The target is the RNA-binding protein MIP6 from *Saccharomyces cerevisiae*, possibly just one domain of it, and the binder is an antibody Fv.

Target sequence: GPLGSMKTILVKNLPSDTTQEEVLDYFSTIGPIKSVFISEKQANTPHKAFVTYKNEEESKKAQKCLNKTIFKNHTIWVGPGK

Starting antibody, heavy-chain and light-chain variable domains: VH: QVQLVQSGAEVKKPGSSVKVSCKASGGTIRNYIISWVRQAPGQGLEWMGWIFQLIDNTNYAQKFQGRVIITADESSNTAYMELNSLKSEDTAVYYCAKEFSLGLISPSDYYNLYKAIWGQGTMVTVSS VL: DIVLTQTPLSLPVSLGDQASISCRSSQSLLGSNGYTYLHWYLQKPGQSPKLLIYKISNRASGVPDRFSGSGSGTDFTLKISRVEAEDLGVYFCSQRTQYYIYTFGAGTKLELK

Computed backbone of the complex, before any changes:
């Protein structure tokens, strides 16, 4: 919904062995994180994560700065949450 | 294999400034948090701050706020730490260190997630 | 600011002794993310610090199993089950917040009697 989606980013193309700690470490460099949820998927398929920041400003900065960056040898996509 | 090579030792007068360089090889400095830590002779380690160029962000320890400037130049793959208004108590070895948790970590290196890679250190001596 | 207090500051030993070093934090190091970034480093004379133990109890690559770390909350311990000559030097605990803010303990010098 509107309240959650403004502070939440969607991360795509995560390697299937990505852990919550790895996502937290990478995305916490932007600022305080409220929560991380990694979608459970079938083995060997790219994973998605939803990262919720404390503030909307961090969500916007993450989308600007971290989209299409290299994470664990994969180019990840970072965009708005739903 | 990332390596951090720092500039050579410097002798400075009180009131002057020093700028120490930290050149990375084996990776793109933009993708790493580069921290600066100093150690006065016979003393412990003291974190000064860091830069993360990818997100255009710096963070300074409170003790050094206003005196330290940390920058990075992607084209030369080099980070810099400048400490202004030097005093004798600023005599120390200054280290840069790279956090391994960011950037292009392969699955075989996951145990290194928290391993910092340290430069060799730069002795800065402040004397009259 | 988080303060780390190490005890003892100097630890004289004989080779083969068990050694134990304490690190206490001024506040809990358990982050809101559920992780504790309490690490131990060894610094030998003339060298930069080298990681021994990360996240309380995990040995870094190449670190012998005679090194172990334990603790939670505010109280942490590094143990060496049988001190060897190569273990002599200064041990530092460090902490990092989940937002990459660091502090270090003052160090414990492990030295021969």
């Amino acid at each position: 919904g509107p309240l959650g989606s403004m502070k939440t980013i969607l991360v795509k193309n995560l390697p299937s062995d990505t852990t919550q700690e790895e996502v937290l470490d990478y995305f916490s460099t932007i600022g305080p994180i409220k929560s991380v949820f990694i979608s459970e998927k079938q083995a060997n398929t790219p994973h998605k994560a939803f990262v919720t920041y404390k503030n909307e400003e961090e969500s916007k900065k993450a989308q600007k700065c971290l989209n299409k960056t290299i994470f664990k040898n994969h180019t990840i996509w970072v965009g708005p949450g739903k | 294999q990332v390596q951090l090579v720092q500039s050579g030792a410097e002798v400075k007068k009180p009131g002057s400034s020093v700028k120490v360089s930290c050149k990375a090889s084996g990776g793109t400095i933009r993708n790493y948090i580069i921290s600066w830590v100093r150690q006065a002779p016979g003393q412990g380690l003291e974190w000064m701050g860091w830069i993360f160029q990818l997100i255009d962000n710096t963070n300074y320890a409170q003790k050094f706020q206003g005196r330290v400037i940390i920058t990075a130049d992607e084209s030369s793959n080099t980070a810099y730490m400048e400490l202004n208004s030097l005093k004798s108590e600023d005599t120390a070895v200054y280290y840069c260190a790279k956090e391994f948790s960011l950037g292009l970590i392969s699955p075989s290196d996951y145990y290194n997630l928290y391993k910092a890679i340290w430069g060799q250190g730069t002795m800065v001596t402040v004397s009259s | 600011d988080i303060v780390l207090t190490q005890t003892p500051l100097s630890l004289p030993v004989s080779l083969g002794d068990q050694a134990s070093i304490s690190c206490r934090s001024s506040q809990s190091l358990l982050g809101s993310n559920g992780y504790t970034y309490l690490h131990w480093y060894l610094q030998k004379p003339g060298q930069s610090p080298k990681l021994l133990i990360y996240k309380i109890s995990n040995r870094a690559s190449g670190v012998p199993d005679r090194f172990s770390g334990s603790g939670s909350g505010t109280d942490f311990t590094l143990k060496i089950s049988r001190v060897e000559a190569e273990d002599l030097g200064v041990y530092f605990c460090s902490q990092r917040t989940q937002y990459y803010i660091y502090t270090f303990g003052a160090g414990t010098k492990l030295e021969l009697k």

Structures and binding effects here are all computed predictions; nothing was measured in the lab. Residues are numbered sequentially along each chain shown.

## Heavy-chain 55 and light-chain 55

Heavy-chain Ile55, in CDR-H2, packs on the target's Thr29, Ile30, Cys65 and Leu66, and its backbone hydrogen-bonds to the target's Lys61. Light-chain Lys55, in CDR-L2, forms a salt bridge with the target's Glu21. Would the heavy-chain I55W/light-chain K55H variant bind the target weaker than the starting design, or stronger?

Weaker, most likely: the prediction is a plain loss, and the starting design stays the current lead. The model finds no dependable placement for either new side chain. Trp is much bulkier than Ile and may not fit the same space, but the two mutations can't be separated.

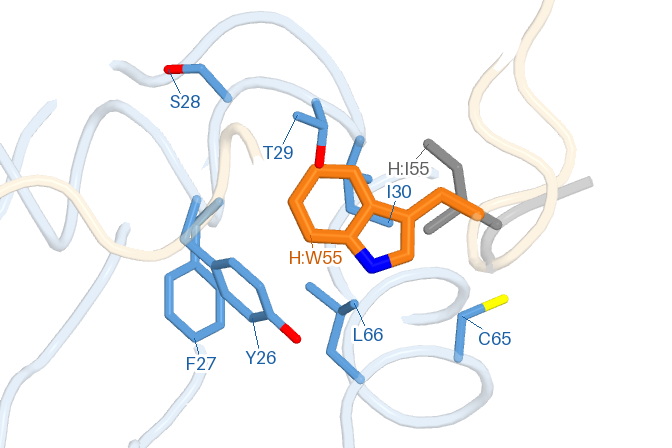
Heavy-chain I55W laid onto the earlier design's pose, old side chain gray, new one orange, and target residues Thr29, Ile30, Cys65 and Leu66 among those in blue. In every panel, a dashed line is a polar contact in that particular model; the text counts only contacts that most of the models share.

## Heavy-chain 33, 55 and 102, light-chain 33

Heavy-chain Ile33 (CDR-H1) only grazes the target's Thr29, while Ile55 makes the contacts described above. Heavy-chain Leu102 (CDR-H3) packs on the target's Asp25, and light-chain Asn33 (CDR-L1) on its Leu24. What's the likely effect of heavy-chain I33T/I55P/L102Y with light-chain N33S?

Likely a plain loss in predicted binding, so the current lead is unchanged. No trustworthy pose emerges, which leaves the new contacts unknown. Proline's rigid ring is probably a poor stand-in for Ile55, though any of the four mutations could be to blame.

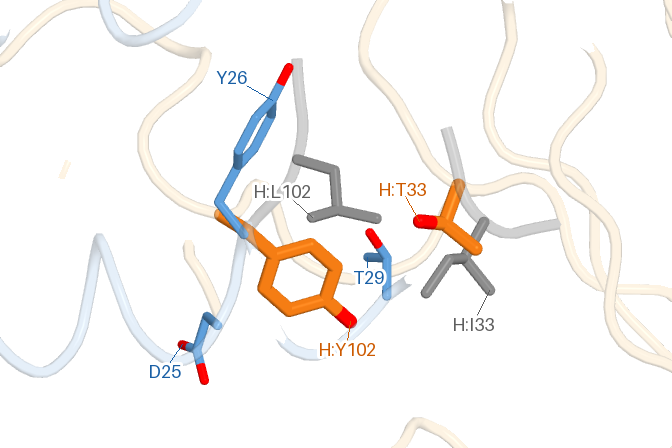
Heavy-chain L102Y and I33T, with target residues Asp25, Tyr26 and Thr29.

## Heavy-chain 54

Heavy-chain Leu54, in CDR-H2, packs on the target's Leu66. Can you tell whether predicted binding gets worse or better with L54R?

Most likely neither; the two come out about level, and the current lead keeps Leu54. Arg54 hydrogen-bonds to the target's Tyr26 and to the backbone of its Ile70. Polar contacts seem to replace greasy packing at roughly even value.

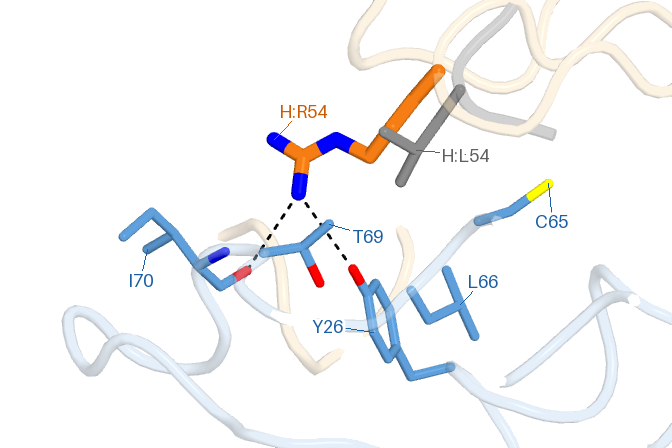
Heavy-chain L54R, with target residues Tyr26, Leu66 and Ile70 among those drawn.

## Heavy-chain 55 and 105, light-chain 96

Ile55 still packs against the target's Thr29, Ile30, Cys65 and Leu66. Heavy-chain Ile105 (CDR-H3) just brushes the target's Lys72, and light-chain Arg96 (CDR-L3) forms a salt bridge with its Asp25. In which direction does heavy-chain I55L/I105S with light-chain R96H push predicted binding?

Downward, plainly, and the current lead stands. The modelled pose is too uncertain to read contacts from. One candidate reason is charge: His is usually mostly neutral, so it should pair less well with Asp25 than Arg does. The variant doesn't isolate that effect.

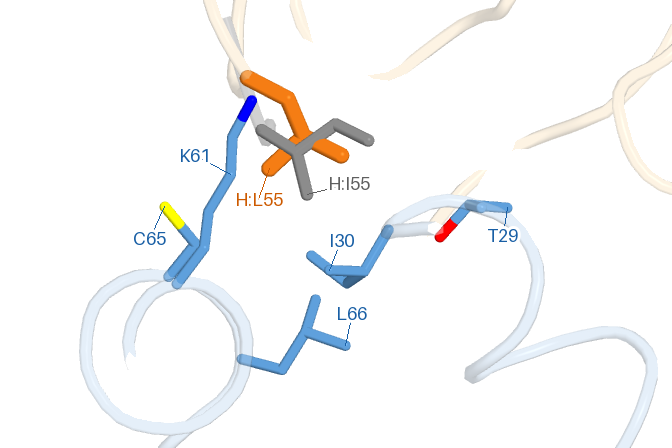
Heavy-chain I55L, with target residues Thr29, Ile30, Lys61, Cys65 and Leu66.

## Light-chain 37, Tyr to Phe

Light-chain Tyr37, in CDR-L1, makes only slight contact with the target's Glu21. Does Y37F improve predicted binding, or is it a liability?

It's a liability, by a plain margin, and the current lead keeps Tyr37. The model gives no reliable position for Phe37. Since the mutation removes just a hydroxyl, the likely cost is a polar group near an acidic residue.

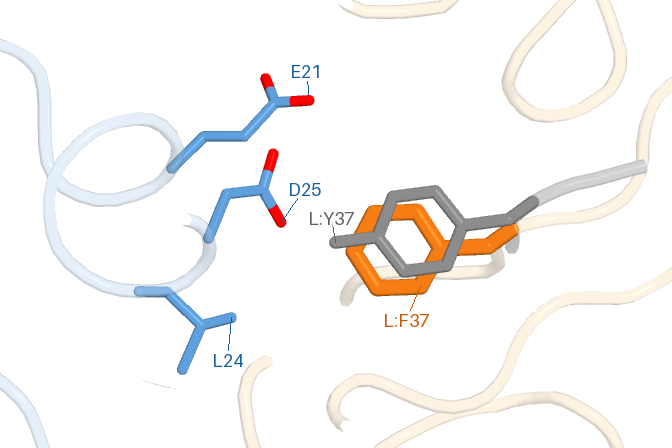
Light-chain Y37F, with target residues Glu21, Leu24 and Asp25.

## Heavy-chain 52

Heavy-chain Phe52, in CDR-H2, packs on the target's Thr29. Would the F52W variant bind weaker than the current lead, or stronger?

Weaker, most likely, with a plain predicted loss; Phe52 stays in the lead. The variant's pose can't be relied on. Trp is aromatic too, so its extra size is the likelier problem.

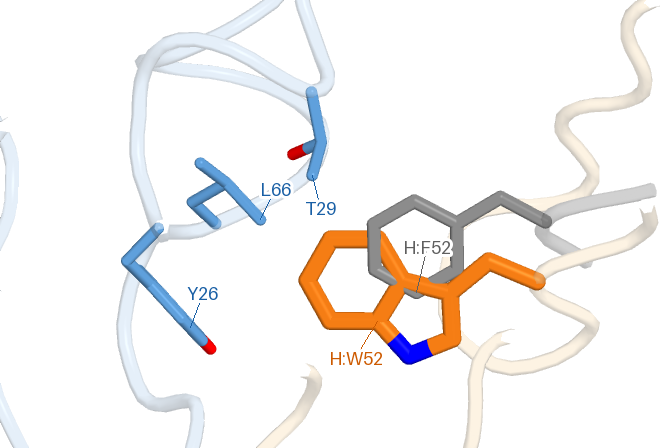
Heavy-chain F52W, with target residues Tyr26, Thr29 and Leu66.

## Light-chain 35 and 98

Light-chain Tyr35 (CDR-L1) packs on the target's Glu21 and Leu24. Light-chain Gln98 (CDR-L3) has only marginal contact with the target's Ser28 and Ile33. What's the likely effect of Y35F/Q98H?

Likely a gain in binding, a plain one, and this variant becomes the current lead. Phe35 keeps Glu21 but gives up Leu24, and His98 has no lasting contact with the target. Elsewhere, the backbone of heavy-chain Asp56 now hydrogen-bonds to the target's Lys61. These contacts don't clearly explain the predicted gain.

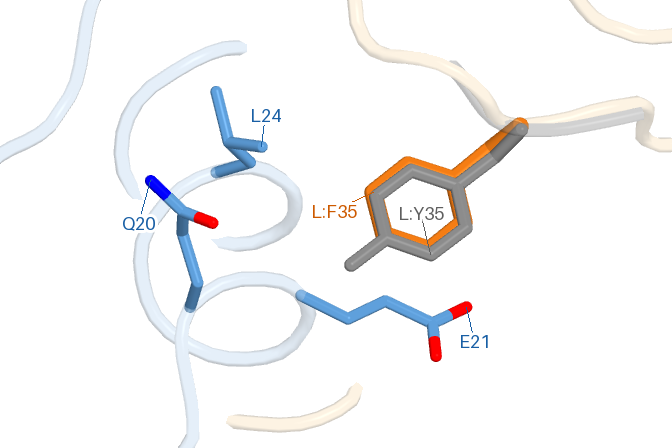
Light-chain Y35F, with target residues Gln20, Glu21 and Leu24.

## Heavy-chain 56, light-chain 37 and 100

In the new lead, heavy-chain Asp56 (CDR-H2) has that backbone hydrogen bond to the target's Lys61. Light-chain Tyr37 now hydrogen-bonds to the target's Glu21, and light-chain Tyr100 (CDR-L3) hydrogen-bonds to its Asp25 and packs on its Thr29. Does predicted binding get worse or better with heavy-chain D56G/light-chain Y37R/Y100H?

Better, most likely, and by a large margin; this is the new current lead. Arg37 forms salt bridges with the target's Glu21 and Asp25, while His100 packs on Asp25 and hydrogen-bonds to its backbone. Gly56 keeps little hold on Lys61, and heavy-chain Leu102 and Tyr114 lose contacts with the acidic pair. Arg37's positive charge suits that pair, but the gain belongs to the three mutations together.

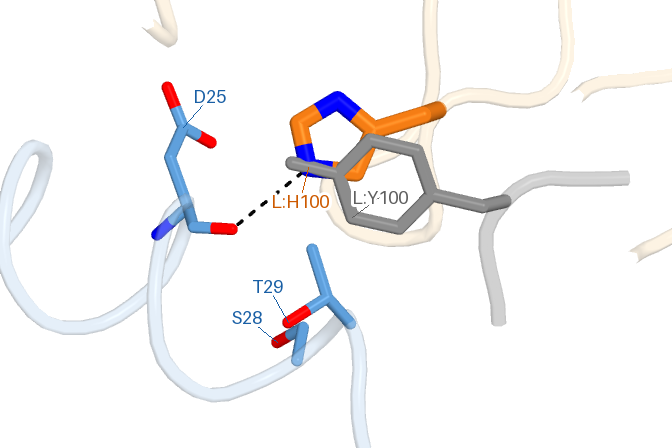
Light-chain Y100H, with target residues Asp25, Ser28 and Thr29.

## Heavy-chain 55 and 104

Ile55 retains its packing on the target's Thr29, Ile30, Cys65 and Leu66. Heavy-chain Leu104, in CDR-H3, packs on the target's Phe71 and Lys72. In which direction does I55P/L104S push predicted binding?

Downward, by a large margin, so the current lead is kept. The modelled binder shifts: Pro55 has no stable target contact, Ser104 touches only lightly, and heavy-chain Asn57 loses its hydrogen bond to the backbone of the target's Ile30. Both mutations remove greasy bulk, a plausible shared cause.

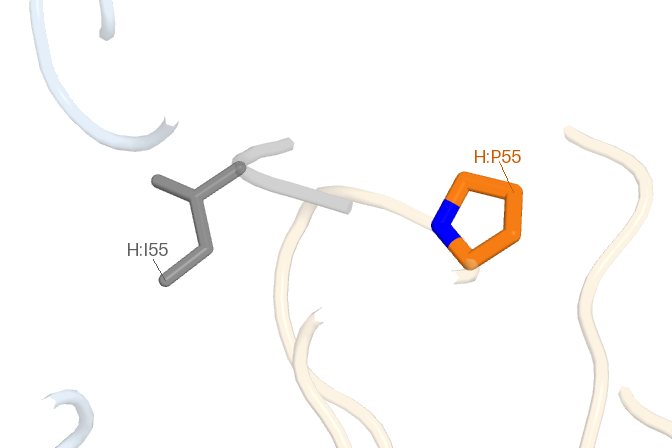
Heavy-chain I55P, with the old binder laid onto the new pose and no target residue close enough to be drawn.

## Heavy-chain 52, 54 and 105

Phe52 packs on the target's Thr29. Leu54 lightly touches the target's Tyr26, Leu66 and Thr69, and Ile105 does the same with its Ile70, Lys72 and Asn73. Does F52E/L54N/I105S improve predicted binding, or is it a liability?

It's a liability, and a large one; the current lead doesn't change. No firm pose comes out of the model. All three mutations swap greasy side chains for polar or charged ones, which probably weakens packing, but their shares can't be told apart.

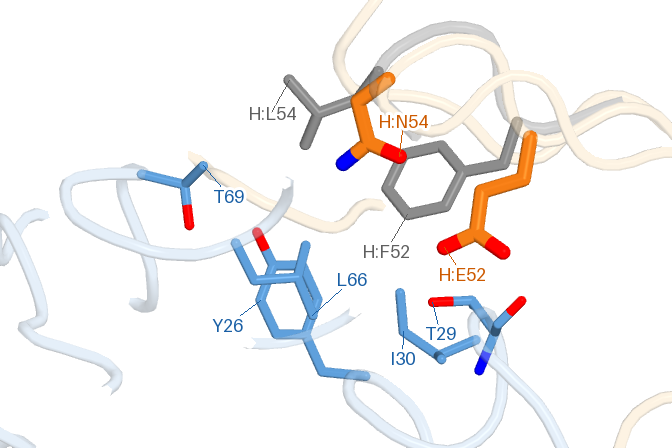
Heavy-chain L54N and F52E laid onto the earlier design's pose, with target residues Tyr26, Thr29 and Leu66 among those drawn.

## Light-chain 37, Arg to Asp

Light-chain Arg37 holds salt bridges with the target's Glu21 and Asp25. Would R37D bind weaker than the current lead, or stronger?

Weaker, most likely, with a large predicted loss, and Arg37 stays. Asp37 makes no steady contact with the target, and light-chain His98 stops packing on the target's Leu24. With a single mutation here, the inference is fairly direct: a negative charge should be repelled by two acidic residues.

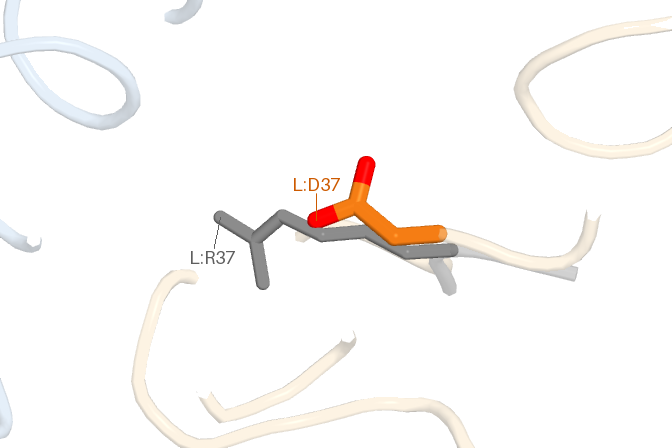
Light-chain R37D, with the old binder laid onto the new pose and no target residue close enough to be drawn.

## Light-chain 99

Light-chain Tyr99, in CDR-L3, packs on the target's Ser28 and Pro32. What's the likely effect of Y99D?

Likely a plain gain in binding, and Asp99 enters the current lead. Asp99 itself barely reaches Ser28, but neighboring His98 now hydrogen-bonds to the target's Asp25. The smaller side chain may let His98 settle better, though the contacts offer only a hint of that.

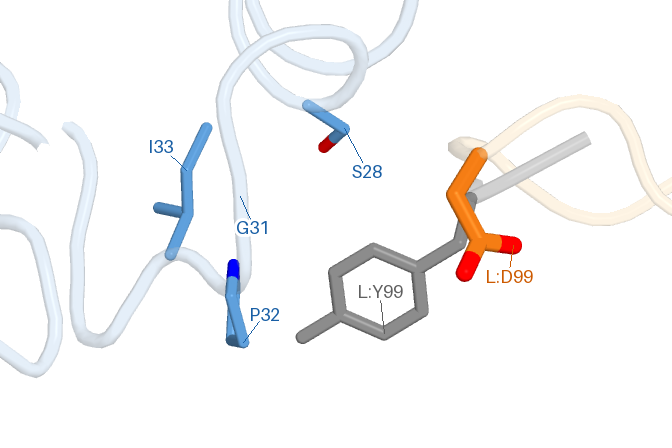
Light-chain Y99D, with target residues Ser28, Gly31, Pro32 and Ile33.

## Heavy-chain 99 and 104, light-chain 35

Heavy-chain Glu99 (CDR-H3) has no steady target contact, and Leu104 packs on the target's Ile70. Light-chain Phe35 packs on its Glu21. Does predicted binding get worse or better with heavy-chain E99L/L104G and light-chain F35L?

Better, most likely, by a plain margin, making this the current lead. Leu99 still lacks a steady contact, Gly104 barely meets Ile70, and Leu35 keeps the packing on Glu21. Heavy-chain Phe100 now packs on the target's Asp25, and Tyr110 on its Asn73. CDR-H3 may be resettling, but which mutation matters is unclear.

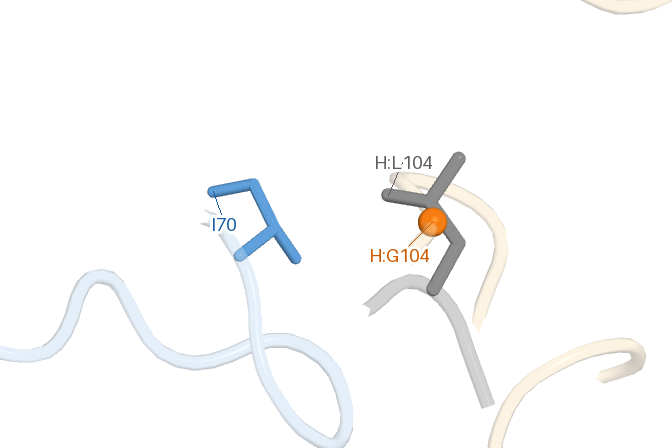
Heavy-chain L104G, with target residue Ile70.

## Heavy-chain 101, 105 and 114, light-chain 56

Heavy-chain Ser101 and Tyr114 (CDR-H3) and light-chain Ile56 (CDR-L2) have no steady target contact, and Ile105 only skims the target's Ile70. In which direction does heavy-chain S101Y/I105S/Y114M with light-chain I56V push predicted binding?

Upward, plainly, and the variant becomes the current lead. None of the new side chains holds the target steadily. Instead, heavy-chain Tyr110 leaves the target's Lys72 and Asn73, packs on its Glu21 and Glu22, and hydrogen-bonds to its Asp25. The benefit looks indirect, and it can't be pinned on one mutation.

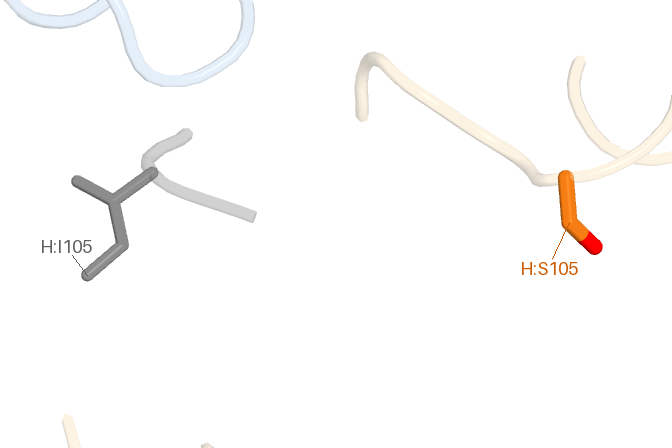
Heavy-chain I105S, with the old binder laid onto the new pose and no target residue close enough to be drawn.

## Heavy-chain 55 and 57, light-chain 99

Ile55 has its familiar packing and its backbone hydrogen bond to the target's Lys61. Heavy-chain Asn57 (CDR-H2) hydrogen-bonds to Lys61 and to the backbone of the target's Thr29 and Ile30, while light-chain Asp99 packs on its Ser28. Does heavy-chain I55Q/N57V with light-chain D99P improve predicted binding, or is it a liability?

It's a liability, with a large predicted loss, and the current lead holds. Gln55 does gain hydrogen bonds to the target's Thr29 and the backbone of its Tyr26, but the pose shifts. Val57 only grazes Thr29 and Ile30, and Pro99 packs on Gly31. Val can't replace Asn's side-chain hydrogen bonds, a likely part of the cost.

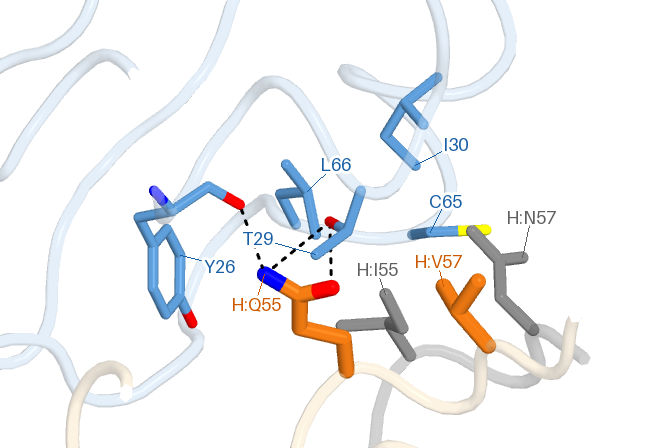
Heavy-chain I55Q and N57V, with the old binder laid onto the new pose and target residues Tyr26, Thr29 and Ile30 among those drawn.

## Light-chain 96

Light-chain Arg96 forms a salt bridge with the target's Asp25. Would R96K bind weaker than the current lead, or stronger?

Probably neither; the prediction is roughly equal, and the lead keeps Arg96. Lys96 makes the same salt bridge, so positive charge seems to be what counts.

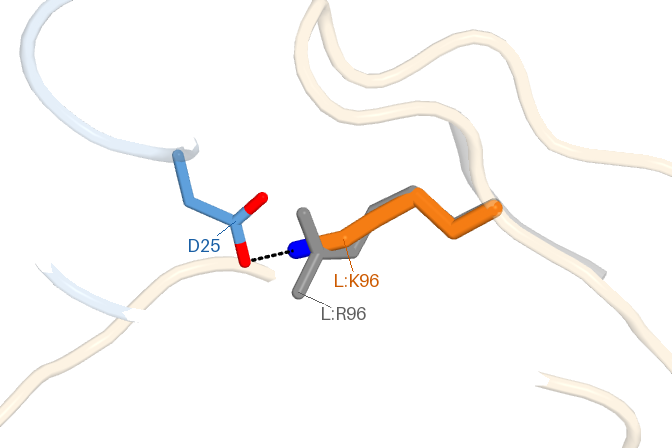
Light-chain R96K, with target residue Asp25.

## Heavy-chain 33, 57 and 111, light-chain 96

Ile33 now packs on the target's Thr29, and Asn57 has its hydrogen bonds to Thr29, Ile30 and Lys61. Heavy-chain Tyr111 (CDR-H3) packs on and hydrogen-bonds to the target's Glu21, and Arg96 pairs with its Asp25. What's the likely effect of heavy-chain I33V/N57L/Y111H with light-chain R96H?

Likely a large loss in binding, leaving the current lead in place. The model reaches no pose worth interpreting. Leu57 can't make Asn's side-chain hydrogen bonds, and that may contribute, but four mutations are tangled together.

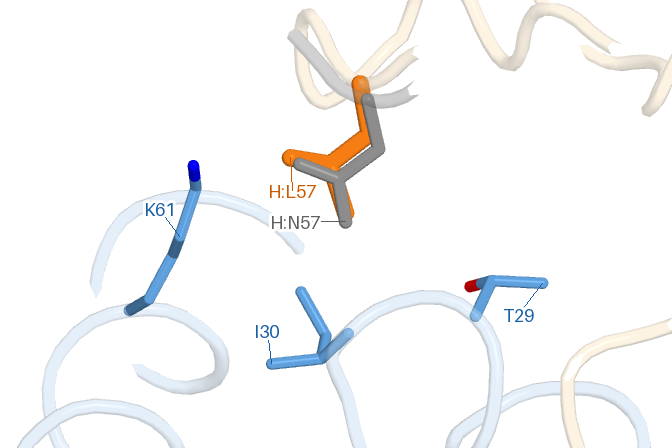
Heavy-chain N57L, with target residues Thr29, Ile30 and Lys61.

## What this target wants from a binder

The best design overall is the lead set by heavy-chain S101Y/I105S/Y114M with light-chain I56V, on top of the earlier accepted mutations. It is predicted to bind far better than the starting antibody.

Final antibody, heavy-chain and light-chain variable domains: VH: QVQLVQSGAEVKKPGSSVKVSCKASGGTIRNYIISWVRQAPGQGLEWMGWIFQLIGNTNYAQKFQGRVIITADESSNTAYMELNSLKSEDTAVYYCAKLFYLGGSSPSDYYNLMKAIWGQGTMVTVSS VL: DIVLTQTPLSLPVSLGDQASISCRSSQSLLGSNGLTRLHWYLQKPGQSPKLLIYKVSNRASGVPDRFSGSGSGTDFTLKISRVEAEDLGVYFCSQRTHDHIYTFGAGTKLELK

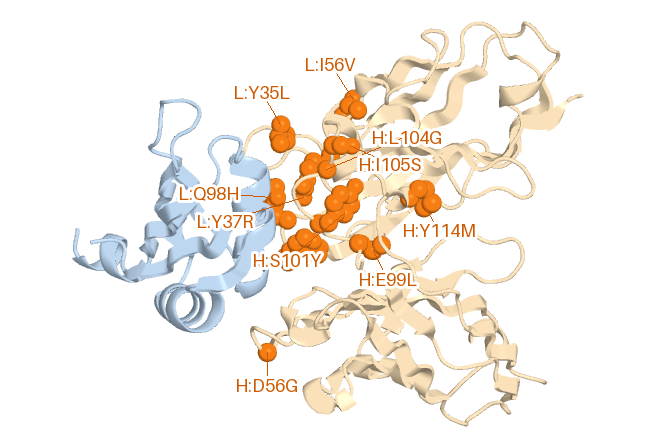
The whole final complex, target pale blue and binder pale orange, with side chains that differ from the start as orange spheres.

The predictions favor positive charge facing the target's acidic Glu21 and Asp25. At light-chain 37, Arg suits best: Asp there is heavily penalized, and Phe already looks worse than Tyr. At light-chain 96, Arg and Lys do equally well, while His appears only in losing combinations.

Against the target's Thr29, Ile30, Cys65 and Leu66, the predictions favor a greasy CDR-H2. Phe52 beats Trp outright. Ile55 looks hard to replace, since Trp, Pro, Leu and Gln all sit in losing variants, though never alone. Asn57 should keep its hydrogen-bonding side chain, again with the caveat that Val and Leu were tried only in company. The same doubt covers Ile33 in CDR-H1, where Thr and Val both come with losses.

Other positions are more forgiving. Heavy-chain 54 accepts Leu or Arg, and light-chain 35 keeps its packing on Glu21 as Phe or Leu. Ser at heavy-chain 105 turns up in both losing and winning variants, so it doesn't decide the matter. At light-chain 99, Asp is favored over Tyr. In CDR-H3, Tyr110 and Tyr111 both contact the acidic patch in the final model, so mutations nearby are best judged by whether they leave those two in place.

What to avoid, on these predictions, is negative charge at light-chain 37, extra bulk at heavy-chain 52, and, more tentatively, loss of the greasy side chain at heavy-chain 55 or the polar one at 57.